# Tuning a minibinder against a RelE/StbE toxin

The target, the mRNA interferase RelE/StbE from Burkholderiaceae: MYQIEFTRQAAQALRTMPRNIAATLRTKIDALSVDPYAPNANAKKLQGREGYRLRVGDWRVLYQLEDDRLIVLVLAIKPRGSAYQ

The starting design, an 88-residue minibinder: SNYGYYSGELAMIRLALMLVKGKSEKEIRATAKEDVEAFIKEFPDAEKELKDLLKNFEAKLDAGFDEDIVYEFAEKLMDLIDDEEDNQ

Predicted complex (target, then binder):
Amino acid sequence: MYQIEFTRQAAQALRTMPRNIAATLRTKIDALSVDPYAPNANAKKLQGREGYRLRVGDWRVLYQLEDDRLIVLVLAIKPRGSAYQ
Amino acid sequence: SNYGYYSGELAMIRLALMLVKGKSEKEIRATAKEDVEAFIKEFPDAEKELKDLLKNFEAKLDAGFDEDIVYEFAEKLMDLIDDEEDNQ
């Protein structure tokens, strides 16, 4: 079973978003701990060297797998197409 | 392409991993320049915007290093690429 770790920025994003959205994201992220390689239509390995993207509604969760340490490292949580920027 | 595939999500992951691994500001700046150069090759019509983004990033770092500056830069790269796709 993998441990879930969050960068400071990912943890901050969870604290500042609406509570019900954060709870949904946490549920989907926590599901990765059982088997992050299990089939998941919302999870995709990015083309390139490293990184994965989990889609949850209008949000993207960017993460990396540290298989030697059994860690899912959540690097960033971003809304899709941020209109504010 | 077999080589040089870039997206804003990949740039964010790469820069974020450098922060996690404790890479130096010098290494982070060099990587950011490489990412911008690669994006300019892939999206030449965005060259001015990409160069302006890099210069603003460097100016902010010159005023004082903060990891949030790196995350904001990567987010702006993601938004710039997404805006081009959304404009279709």

The site lay largely on the target's strands, where L62, L73, L75 and A76 offered a nonpolar surface, with basic R53, R60 and K78 alongside. Loop residues, including L46 and Q47, and helical R8 and Q9 extended it. The binder met this site with helices 1 and 4.

Every structure and outcome here reflects a model's prediction, and none was measured in a laboratory. Each mutant was made from, and compared with, the best design so far, called the template.

## 1. L10→T, I13→F, Y71→L, E75→D

With L10→T, I13→F, Y71→L and E75→D, computed binding went down sharply. In the template, L10 and I13 had rested against the target's L46, with I13 also reaching L62 and L75. Binder Y71 had hydrogen-bonded to the target's backbone at L75, and binder E75 had paired with target K78. The mutant could not be placed reliably, and no single mutation could be blamed.

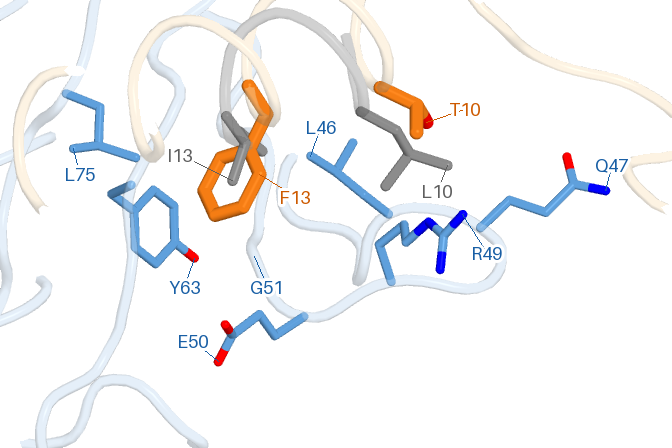
I13→F and L10→T near target L46, Q47 and L75, with old side chains in gray, new ones in orange and target residues in blue. In every panel, a dashed line is a polar contact in that particular model; only those that persist from model to model count as bonds in the text.

## 2. V20→I, E67→I, D68→Y, E75→K

Combining V20→I, E67→I, D68→Y and E75→K sent computed binding far down. Binder V20 had touched target L73, while E67 and D68 had formed salt bridges with target R8, and E75 with target K78. No dependable arrangement emerged. Removing these acids, and putting a lysine opposite a lysine, plausibly suited this basic surface poorly.

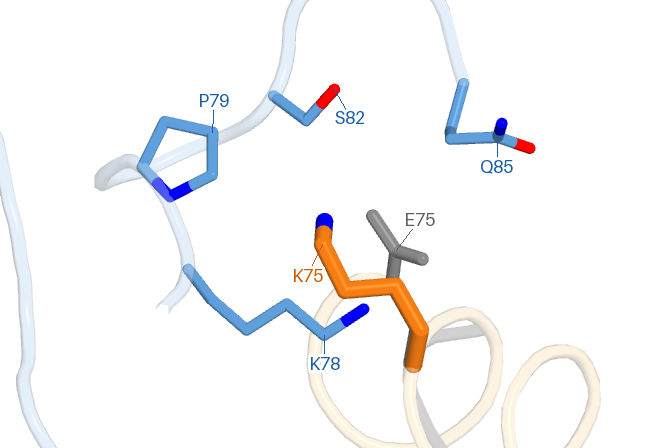
E75→K near target K78 and P79, with the mutant laid onto the template's pose.

## 3. D82→E

D82→E left computed binding about level. This helix 4 residue made no lasting contact with the target at either length. Binder Y3 picked up a contact with target Q47, to no evident benefit, and the starting design remained the template.

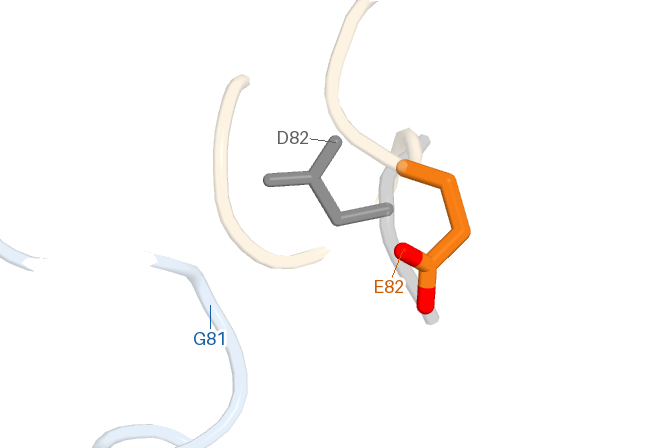
D82→E near target G81.

## 4. M12→F, Y71→V, D82→E, E84→I

The set M12→F, Y71→V, D82→E and E84→I drove computed binding up by a large margin, and this mutant became the template. In helix 1, F12 kept the methionine's contacts with target L62 and A76 but traded K78 for L75, placing its ring on the nonpolar patch. Binder V71 still touched target Q9, without the tyrosine's backbone hydrogen bond. Binder E82 now paired with target R60, while I84 stayed clear of the target.

Elsewhere, binder M78 gained contact with target L62, D79 replaced E75 as the partner of target K78, and Y5 left target Q47. A better fit over the leucines was a reasonable explanation, but no mutation could claim the gain alone.

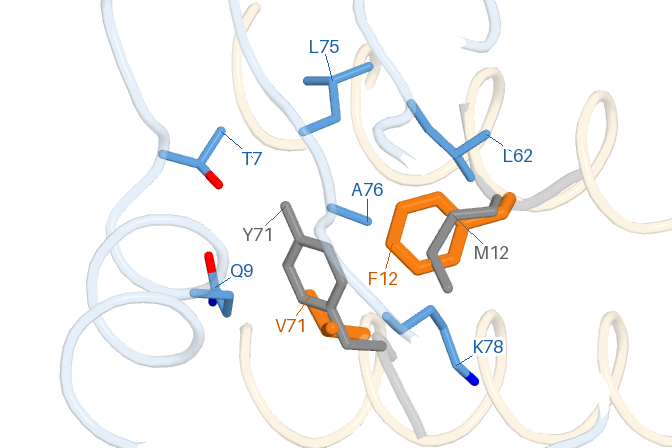
M12→F and Y71→V with target Q9, L62, L75, A76 and K78.

## 5. D68→Y

Computed binding went down with D68→Y. The aspartate in helix 4 had made a salt bridge with target R8 and a hydrogen bond with target Q9, whereas the tyrosine held on to neither. This lone change suggested that a small carboxylate suited the target's helix better than a bulky, neutral ring.

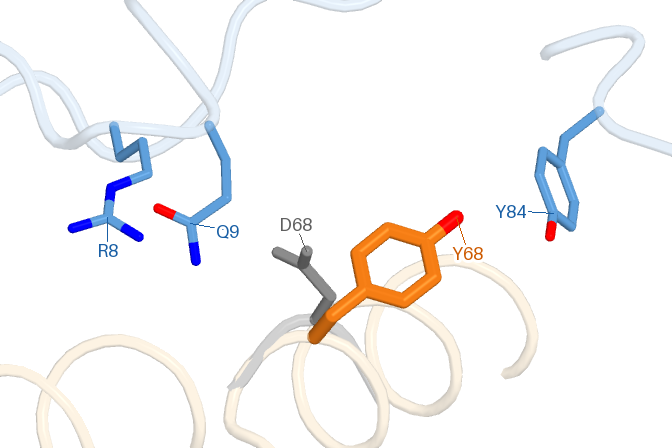
D68→Y beside target R8, Q9 and Y84.

## 6. E9→K, E67→R, D68→E, E82→M

After E9→K, E67→R, D68→E and E82→M, computed binding went steeply down. Binder E9 had paired with target R53 and R60, E82 with R60, and D68 with R8, while E67 had only grazed target Q9. The mutant's position was uncertain. A lysine facing arginines was a likely liability, though the other changes could have contributed.

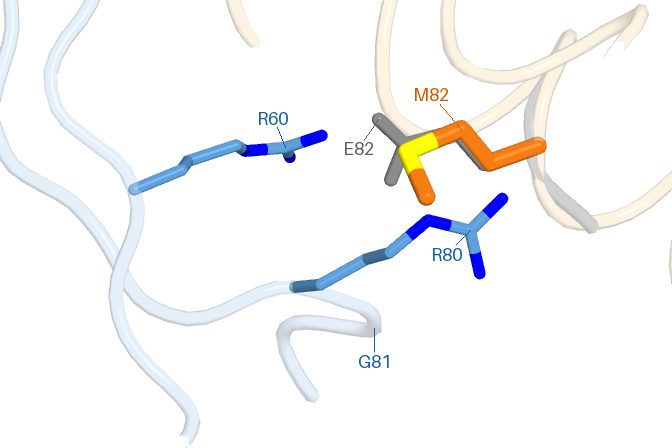
E82→M near target R60, R80 and G81, with the mutant laid onto the template's pose.

## 7. G4→A, D68→E, E75→D, D79→N

G4→A, D68→E, E75→D and D79→N together took computed binding down a long way. Binder position 4 still just brushed target Q47. The longer E68 lost the salt bridge to target R8 and the hydrogen bond to Q9. Neutral N79 gave up target K78, which paired with binder D75 instead, and binder F12 exchanged target L75 for K78. Although each mutation looked conservative, polar contacts depend on reach as well as charge, which may explain the combined cost.

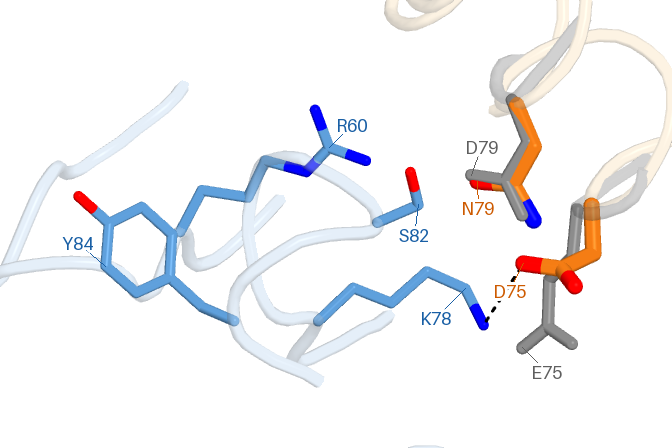
D79→N and E75→D near target R60, K78 and Y84.

## 8. E82→D

Reverting with E82→D made no real difference to computed binding. The aspartate kept the salt bridge with target R60, added one with R80 and hydrogen-bonded to the backbone of G81. A richer set of contacts thus brought no predicted advantage, and either acid seemed acceptable. The template kept E82.

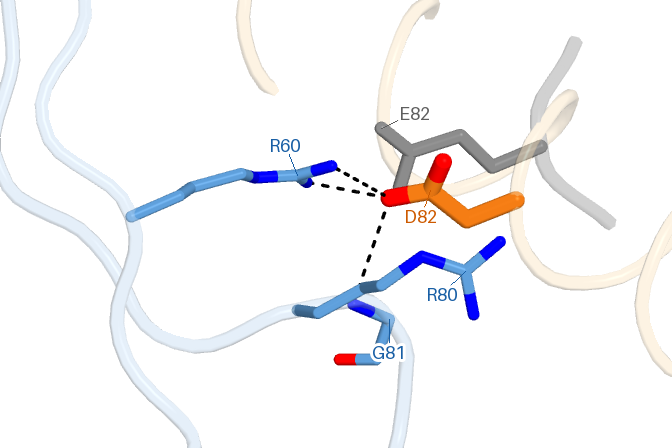
E82→D with target R60, R80 and G81.

## 9. E9→F

On its own, E9→F pushed computed binding far down. This helix 1 glutamate had lain against target L62 while pairing with R53 and R60. The mutant had no trustworthy placement, so its contacts could not be read. Presumably a nonpolar ring could not replace a negative charge beside the arginines, even with a leucine nearby.

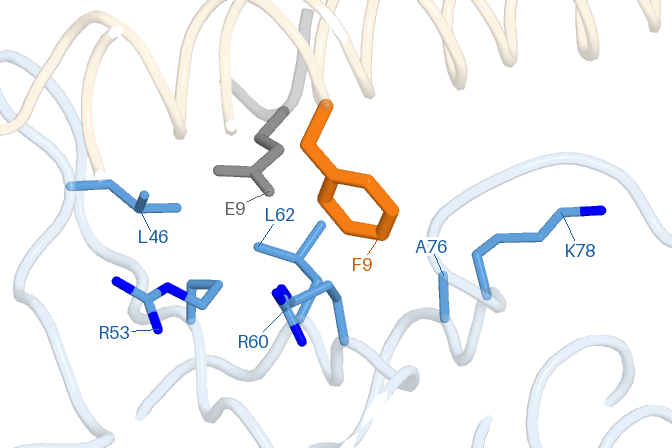
E9→F among target L46, R53, R60 and L62.

## 10. F12→M, A16→G, E67→Q, V71→S

Computed binding went down heavily with F12→M, A16→G, E67→Q and V71→S. Binder M12 touched target K78 in place of L75, and G16 hardly reached L75, which the alanine had covered. Binder S71 still met target Q9, and Q67 skimmed target R8. Binder D68 also lost its hydrogen bond to Q9, and M78 its contact with target R60. Thinner coverage of L75 was one plausible cause, and glycine may also have loosened helix 1.

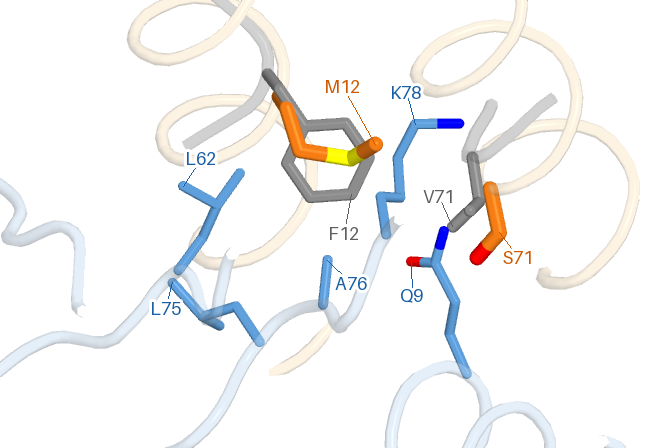
F12→M and V71→S with target Q9, L62, L75 and K78.

## 11. N2→F

With N2→F, computed binding held roughly steady. The asparagine, at the start of helix 1, had been only marginally in touch with target Q47, and the phenylalanine found no consistent partner. A large hydrophobic group apparently offered nothing this far out, and the template was unchanged.

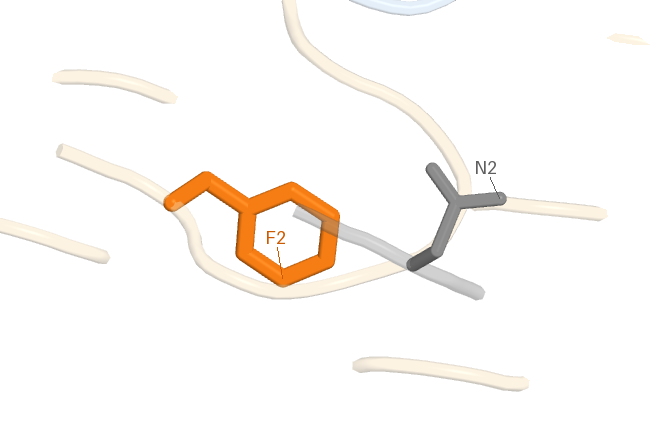
N2→F, with the template laid onto the mutant's pose and no target residue near enough to draw.

## 12. Y3→E, Y5→F, E9→M, V71→Y

A large drop in computed binding followed Y3→E, Y5→F, E9→M and V71→Y. Binder position 3 stayed off the target, F5 left target G48 and grazed R80, and Y71 touched target Q9 without regaining its old backbone hydrogen bond. Binder M9 nestled against target L46, R60 and L62 but could form no salt bridges, and M78 lost touch with target R60. The missing charge at position 9 was the leading suspect, given the result with phenylalanine.

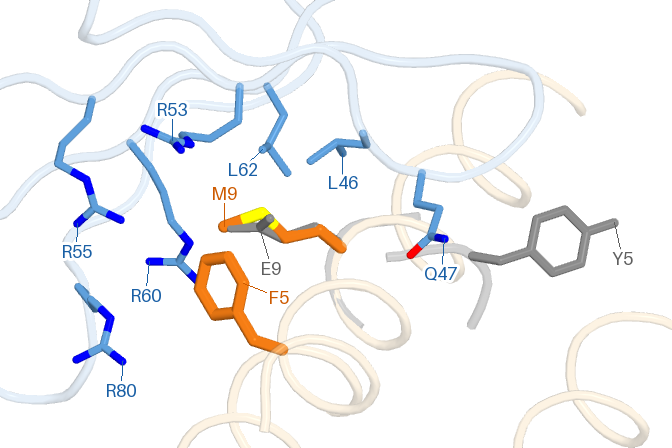
E9→M and Y5→F with target L46, R53, R60, L62 and R80.

## 13. E9→G

E9→G brought computed binding down severely. Glycine had no side chain to offer target R53, R60 or L62, and the model could not settle on how the mutant sat. Since removing bulk was as damaging as adding it, crowding alone seemed unlikely to explain this position's sensitivity.

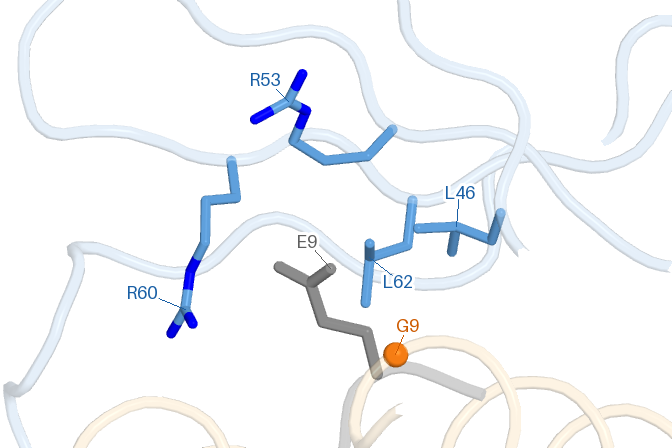
E9→G near target R53, R60 and L62.

## 14. E9→D

With E9→D, computed binding went down by a wide margin. The aspartate still paired with target R60 and touched L62, but no longer reached R53. Binder L10 lost target L46, while E82 gained a salt bridge with target R80. Charge alone appeared insufficient: glutamate's extra methylene probably let it span both R53 and R60.

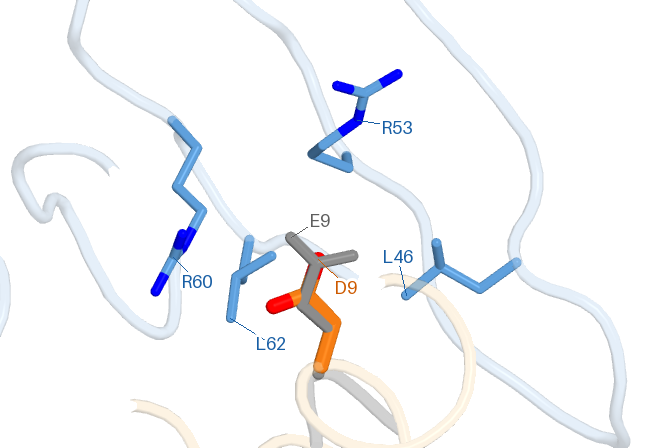
E9→D with target L46, R53, R60 and L62.

## 15. E9→R, F12→Y, K21→Y, E82→S

The mutant carrying E9→R, F12→Y, K21→Y and E82→S showed a steep fall in computed binding. In the template, E9 and E82 had engaged target R60, F12 had covered the nonpolar patch, and K21 had paired with target E50. No credible complex was predicted. An arginine facing target R53 and R60 might have been enough to cause this, so the result said little about the other mutations.

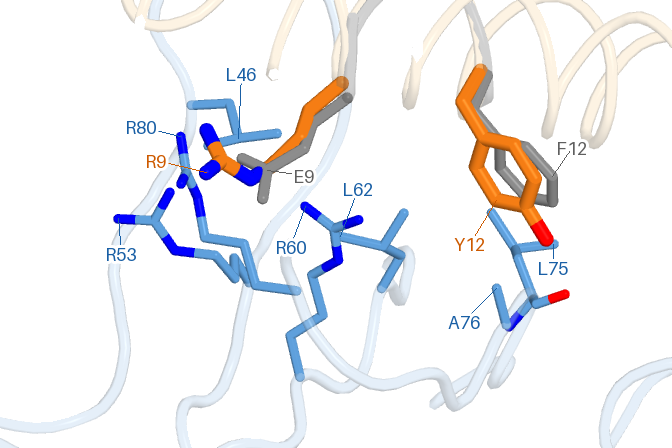
E9→R and F12→Y near target R53, R60, L62 and L75, with the mutant laid onto the template's pose.

## 16. Y6→D

Y6→D sent computed binding up, and the mutation was kept. The tyrosine in helix 1 had made no sustained contact, but the aspartate formed salt bridges with target K44 and R53. Binder L10 also exchanged target Q47 for R49. Sitting a helical turn from binder E9, the new acid probably helped by complementing more of the same basic patch.

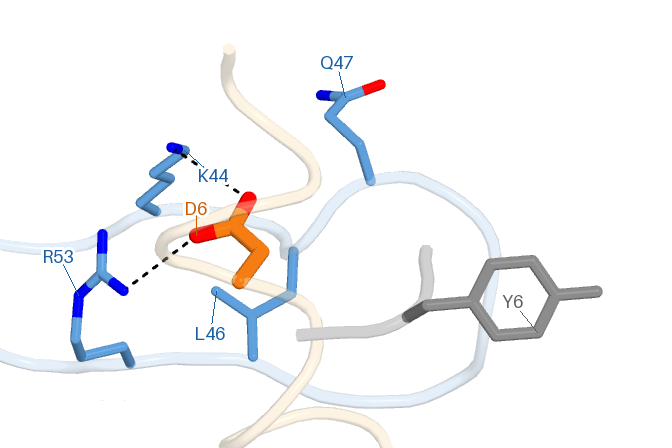
Y6→D with target K44, L46, Q47 and R53, with the template laid onto the mutant's pose.

## The final design

The best design overall was mutant 16: SNYGYDSGELAFIRLALMLVKGKSEKEIRATAKEDVEAFIKEFPDAEKELKDLLKNFEAKLDAGFDEDIVVEFAEKLMDLIEDIEDNQ

It carried Y6→D, M12→F, Y71→V, D82→E and E84→I. Its computed binding was far above that of the starting design, and its interface was predicted with confidence.

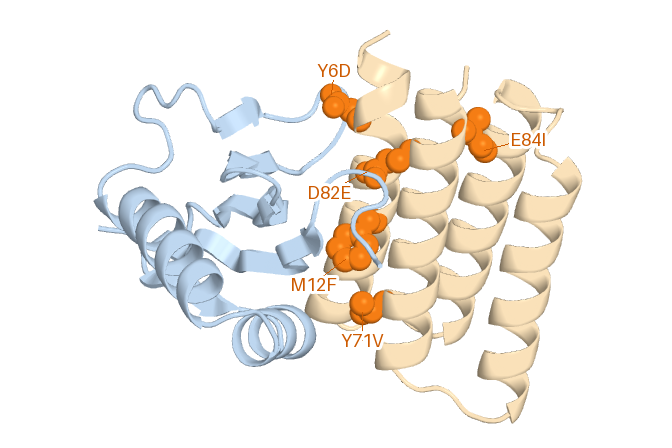
The final complex, with the target in pale blue, the binder in pale orange and side chains that differ from the start as orange spheres.

## What this target wants from a binder

The predictions favored a nonpolar center bordered by well-placed acids. The clearest preference was for glutamate at binder position 9, spanning target R53 and R60. Aspartate at position 6 extended the pairing to target K44, and aspartate at 68 suited target R8 and Q9. Either acid served at position 82, facing target R60.

In the center, binder F12, I13, A16, L17, V20 and M78 covered the patch formed by target L62, L73, L75 and A76, while L10 met target L46. At the edges, binder V71 touched target Q9, K21 paired with target E50, and E75 with target K78. None of these binder positions was changed alone, so their exact requirements remained less certain.

The predictions argued against shortening or neutralizing binder E9, replacing D68 with tyrosine and, on evidence from combined mutations, facing the target's basic residues with positive charges or thinning the cover over its L75.